The target was an EfeO-type cupredoxin-like domain-containing protein from Alphaproteobacteria.

Target sequence: MIKTLLTGTALAAGLAVSTAVASPGHGDGIGEPGDAAQVDRTITVEMDEMNFSPETIEVAPGETVRFEVVNVGRAVHEFNIGTSETWNGHLGEMRTMMREAMMTMRSINHDRMMEAGMMHDDANSVLLAPRDTGEVIWTFPEGGEIGFACNVPGHREAGMEGDFRMGHDS

Starting minibinder: QELTKEEKFQKTFLEEFGMLLDQYEPELDGIPEEIRKEMYEALRDFKEKGKAGFNKFMDFVEKLEEELEELAKQ

All structures were computed, and every statement about binding is a prediction drawn from a modeled interface, not a measurement.

The first mutant changed the binder's Thr12 to Ser and Glu65 to Asp. Thr12, in helix 1, had packed against target Gly154 and hydrogen-bonded to its backbone; Glu65, in helix 3, had formed a salt bridge with target Arg106. The pair was predicted to weaken binding sharply. Asp65 kept the bridge, but Ser12 only grazed the target, and binder Lys5 and Lys8 lost contacts with target residues 157–159, suggesting a loosened helix 1. The starting design remained the template.

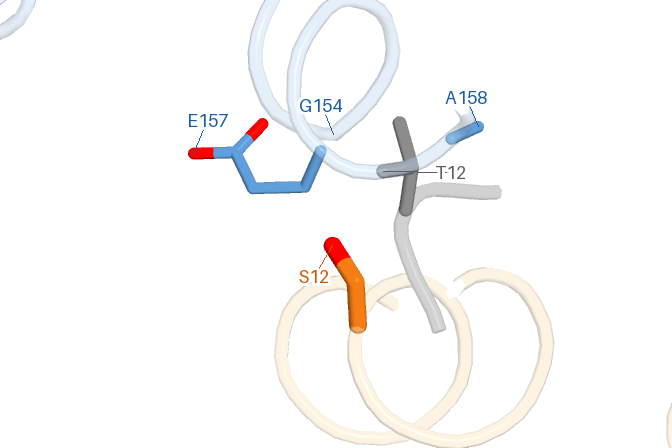
Thr12 to Ser near target Gly154, Glu157 and Ala158, with the old binder overlaid on the new pose (old side chain gray, new orange, target residues blue). Only one of the repeated predictions is pictured each time, with dashes for its possible hydrogen bonds; some don't hold up in repeat predictions, and the text doesn't count them.

Next came Glu16 to Val and Gln23 to Met, both in helix 1. Glu16 had rested on target Met98 and Met105 and hydrogen-bonded to His155, while Gln23 had bonded to the Met98 backbone and touched Ala101. Predicted binding weakened greatly, and no reliable complex emerged. Neither new side chain could reproduce those hydrogen bonds, which may have contributed.

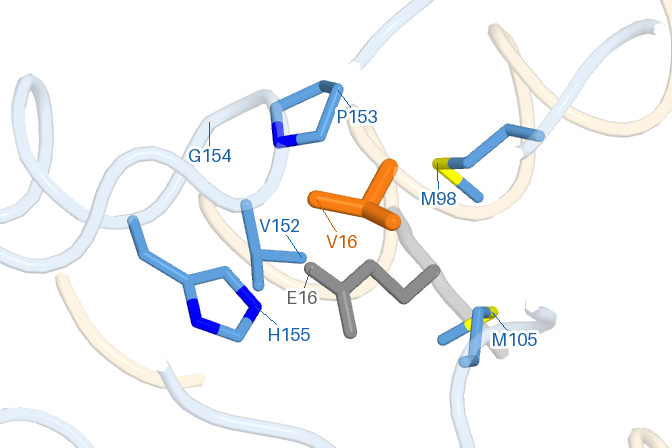
Glu16 to Val, with target Met98, Met105 and His155.

Glu16 to Arg was then paired with Met19 to Leu, altering two binder residues that lay against target Met98. This mutant was predicted to bind far more weakly. Arg16 reached the target's Pro153 backbone instead of His155, Leu19 found no steady partner, and the binder shifted. The long arginine may have been hard to accommodate.

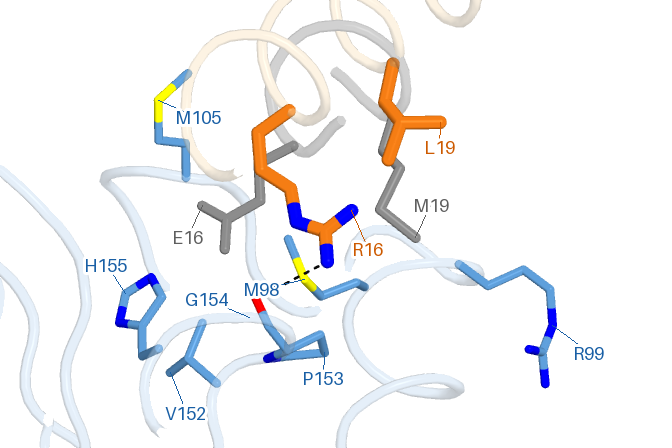
Glu16 to Arg and Met19 to Leu, with target Met98, Arg99, Pro153 and His155.

Another mutant combined Lys5 to Ala with Glu16 to Tyr, replacing a contact with target Ala158 and Gly159 and the bond to His155. The prediction was a large loss of binding, with no dependable placement of the binder. Crowding by the ring was plausible, though the shortened residue 5 could also have mattered.

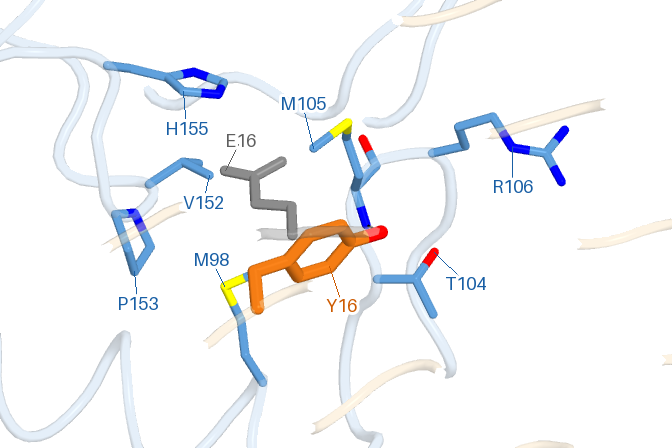
Glu16 to Tyr, with target Met98, Met105 and His155.

Glu16 to Asn, again at the His155 contact, came with Phe54 to Tyr, in helix 3, where the ring had packed on target Glu49. Predicted binding was essentially unchanged. Asn16 kept the old partners and added a hydrogen bond to the target's Pro153 backbone, and Tyr54 bonded to Glu49. Binder Lys5 lost its contacts, perhaps offsetting these additions, and the template stayed as it was.

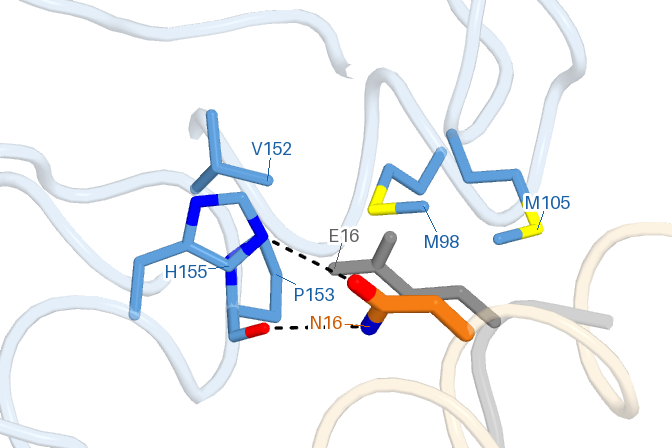
Glu16 to Asn, with target Met98, Met105, Pro153 and His155.

Gln23 to Asn shortened the side chain that touched target Met98 and Ala101, while Ala42 to Val altered a helix 2 position with no steady target contact. Together they made little difference to predicted binding. Asn23 merely brushed target Ala101 and Thr104, and Val42 stayed clear, suggesting that the glutamine's hydrogen bond was dispensable.

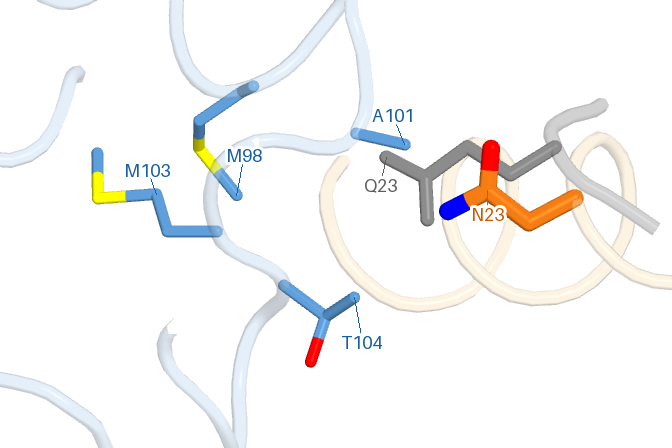
Gln23 to Asn, with target Met98, Ala101 and Thr104.

Glu16 to Asn returned alongside Phe57 to Asn, at a helix 3 residue that had only skimmed target Met105. Binding was predicted to weaken severely, and the binder could not be placed with confidence. Since Asn16 had been tolerated earlier, suspicion fell on position 57, where the phenylalanine may have supported the binder's own core.

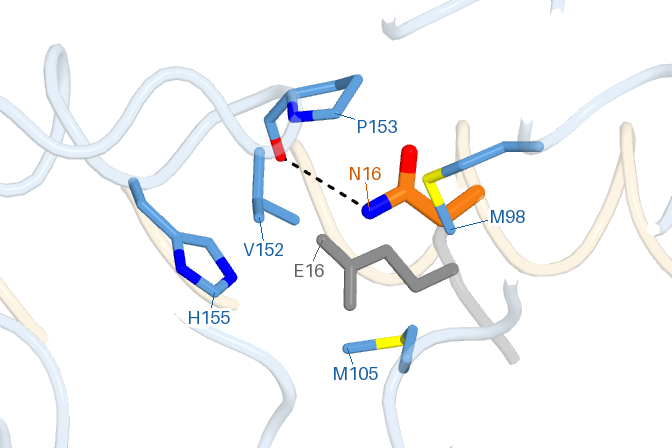
Glu16 to Asn, with target Met98, Met105, Pro153 and His155.

Glu16 to Asp, at the His155 contact, was tested with Met58 to Leu. The binder's Met58 had packed against target Arg74, Met105 and Arg106. A steep fall in binding was predicted, with no trustworthy complex to inspect. A short carboxylate may have sat poorly beside the target's methionines, or branched leucine may have fitted less well than flexible methionine.

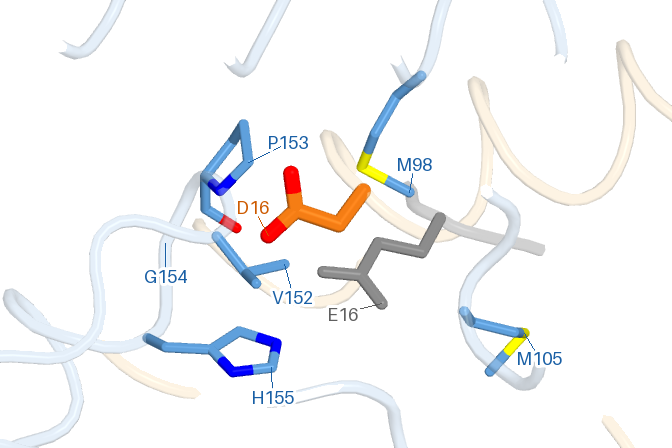
Glu16 to Asp, overlaid on the template's pose, with target Met98, Met105 and His155.

Phe17 to His and Phe54 to Ser replaced two binder phenylalanines, one grazing target Met105 and the other lying on Glu49. The combination was predicted to weaken binding drastically and gave no convincing arrangement. Losing so much hydrophobic surface could have undermined both the interface and the helical bundle.

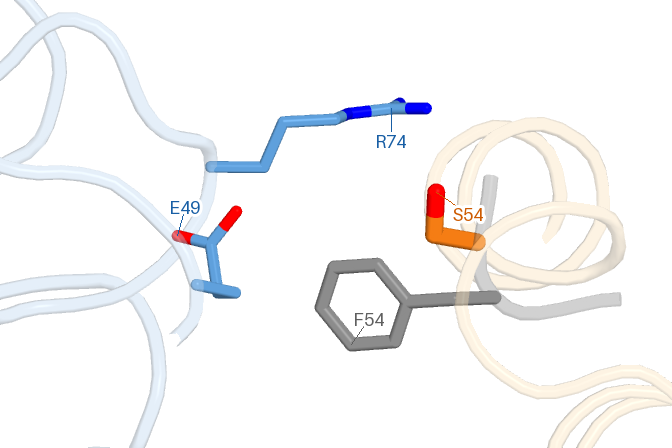
Phe54 to Ser, overlaid on the template's pose, with target Glu49 and Arg74.

Glu16 to Asn was next combined with Lys51 to Arg. Lys51, in helix 3, had made only glancing contact with target Glu49 and Met50. This mutant was predicted to strengthen binding and became the template. Asn16 bonded to target His155 and the Pro153 backbone, and Arg51 to the Glu49 backbone. Binder Gln23, Phe54 and Glu65 gained contacts, although Lys5 and Lys8 lost some. The new hydrogen bonds may have anchored both helices, but neither substitution was tested alone.

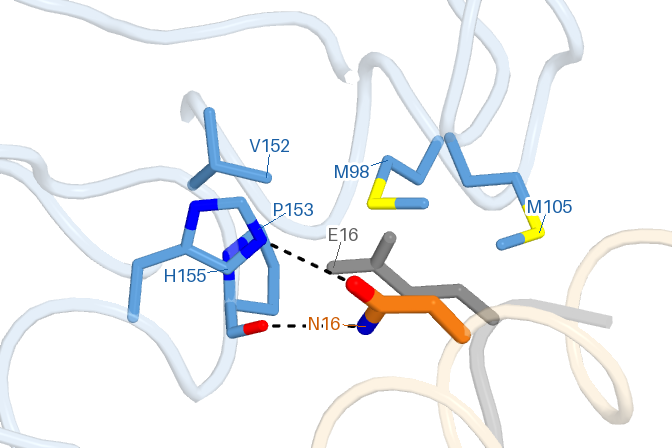
Glu16 to Asn, with target Met98, Met105, Pro153 and His155.

On this template, Gln23 to Asp was paired with Tyr24 to Phe. Gln23 had bonded to the backbone of target Met98 and Met103, and Tyr24 had hardly reached target Arg112. Predicted binding held about level, so neither was kept. Asp23 retained only the contact with target Ala101, and Phe24 had no steady partner, again suggesting a forgiving edge.

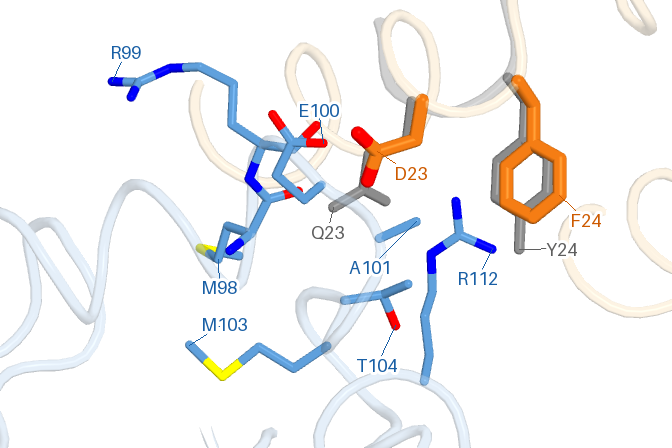
Gln23 to Asp and Tyr24 to Phe, with target Met98, Ala101, Met103 and Arg112.

Thr12 to Leu and Glu65 to Ser followed. Thr12 had bonded to target Gly154, and Glu65 had by now added hydrogen bonds with target Thr104 and Ser107 to its Arg106 salt bridge. The mutant was predicted to weaken binding substantially. Leu12 pressed on target Gly154 and His155, binder Asn16 lost both hydrogen bonds, and Ser65 scarcely reached Arg106. Crowding at one site and a lost charge at the other could each have contributed.

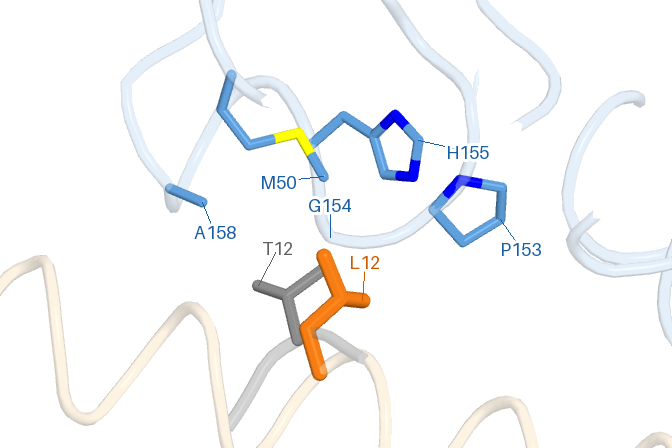
Thr12 to Leu, with target Pro153, Gly154 and His155.

Phe54 to Leu and Phe57 to Leu altered two helix 3 rings, the first touching target Glu49 and Arg74, the second just reaching Met105. Predicted binding weakened, though less than in the earlier mutants with polar residues here. Leu54 kept only Glu49, and Leu57 made no steady contact. Leucine probably preserved hydrophobicity without filling the same space.

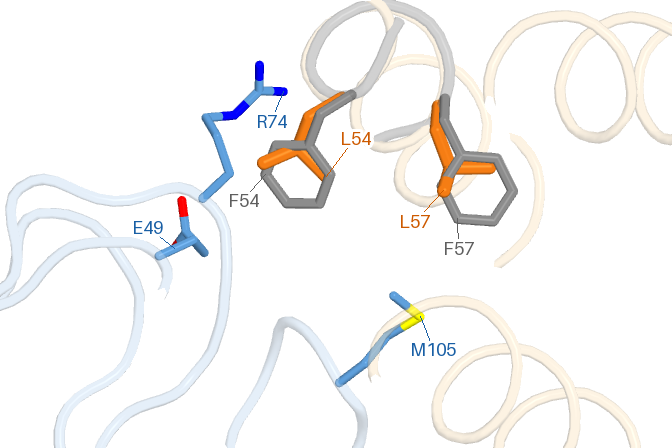
Phe54 to Leu and Phe57 to Leu, with target Glu49, Arg74 and Met105.

Thr12 to Ser reappeared at the Gly154 contact, now with Phe13 to Glu. The binder's Phe13 had packed against target Glu49, Met50, Ala75 and Met105. The pair was predicted to strengthen binding, and both entered the template. Glu13 lay on Met50 and took over the His155 hydrogen bond from Asn16, Ser12 packed on Gly154, and binder Lys5 and Lys8 regained contacts with target residues 157–159. Helix 1 may have seated better with less bulk. Given the first mutant, Ser12's effect seemed to depend on context.

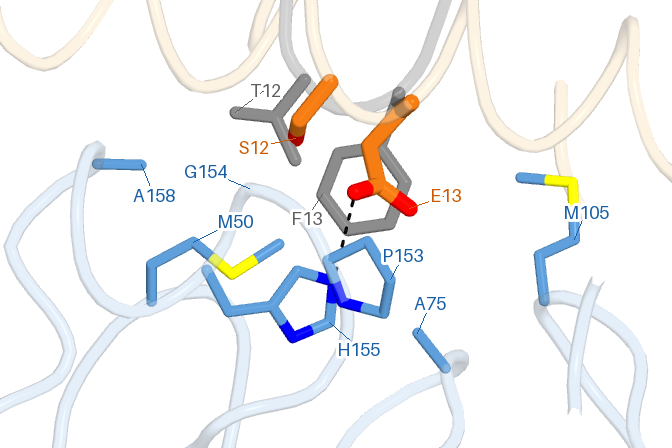
Phe13 to Glu and Thr12 to Ser, with target Met50, Gly154 and His155.

Asn16 to Phe was then joined by Lys73 to Glu. Asn16 had touched target Met98 and bonded to the Pro153 backbone; Lys73 had no steady target contact. Much weaker binding was predicted. Phe16 packed on target Met98, Thr104, Met105 and Val152, but the hydrogen bond vanished and binder Lys5 and Phe17 lost their contacts. The ring probably wedged helix 1 out of position, while Glu73 remained off the interface.

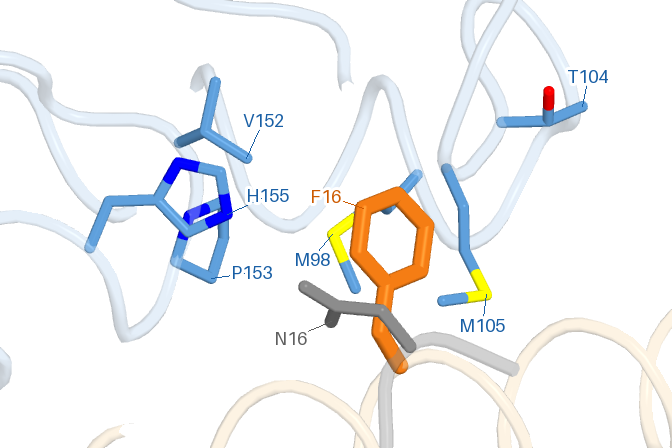
Asn16 to Phe, with target Met98, Thr104, Met105 and Val152.

Leu20 to Tyr and Glu65 to Lys changed two binder residues touching target Thr104, the latter also paired with Arg106. They were predicted to weaken binding considerably. Tyr20 still lay on Thr104, but Lys65 lost all steady contact, and binder Gln23 lost its bond to the target's Met103 backbone. Repulsion from Arg106 was a likely factor, although the tyrosine could not be excluded.

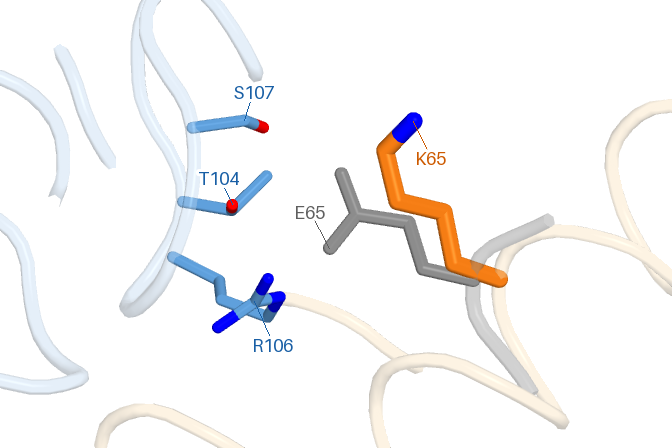
Glu65 to Lys, with target Thr104, Arg106 and Ser107.

Gln23 to Phe and Glu65 to Asp altered the residues bonded to target Met98 and Met103 and to Thr104 and Ser107, respectively. No appreciable change in binding was predicted, and the template was retained. Phe23 packed on target Glu100, Ala101 and Arg112, while Asp65 gave up its hydrogen bonds but still bridged to Arg106. Binder Glu69 gained a salt bridge with Arg112 as Glu62 lost one with Arg74, so gains and losses may have balanced.

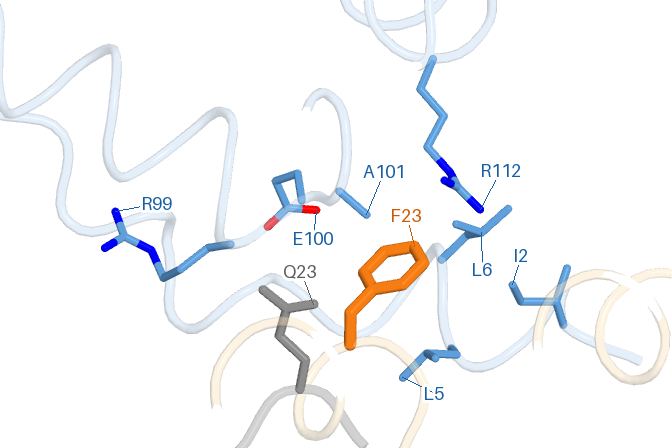
Gln23 to Phe, with target Glu100, Ala101 and Arg112.

The best design overall carried Thr12 to Ser, Phe13 to Glu, Glu16 to Asn and Lys51 to Arg. It had a confidently modeled interface and was predicted to bind more strongly than the starting design.

Final sequence: QELTKEEKFQKSELENFGMLLDQYEPELDGIPEEIRKEMYEALRDFKEKGRAGFNKFMDFVEKLEEELEELAKQ

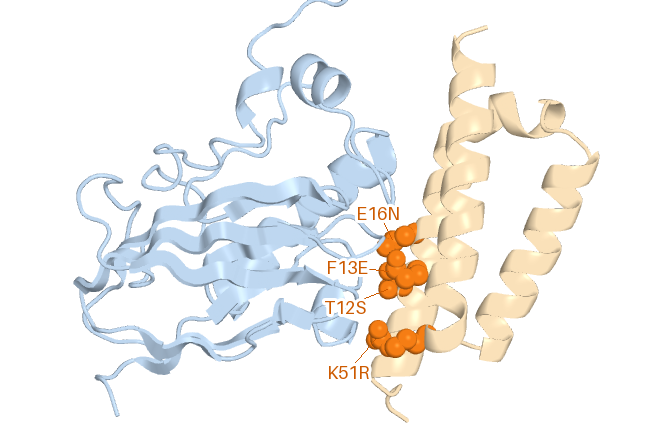
The final complex, with the target pale blue, the binder pale orange and the substituted side chains as orange spheres.

Against this target, the predictions favored compact or polar helix 1 residues along the stretch from Pro153 to His155: Ser12 against Gly154, Glu13 bonding to His155, and Asn16 bonding to the Pro153 backbone. Around them, binder Lys5 and Lys8 met target residues 157–159, while hydrophobic Phe9, Phe17, Met19 and Leu20 covered target Met50, Met105, Met98 and Thr104.

In helix 3, the predictions favored Arg51 reaching the target's Glu49 backbone, aromatic rings at 54 and 57, and an acidic residue at 65 facing target Arg106. The best design also kept Met58 and Val61 against target Met105, and Asp59 and Glu62 paired with target Arg74. Binder position 23 tolerated varied side chains.

The predictions disfavored mutants carrying Val, Asp, Arg or an aromatic ring at 16, Leu at 12, smaller residues at 54 or 57, and Ser or Lys at 65. Because every substitution came with a partner, these preferences are best supported as combinations.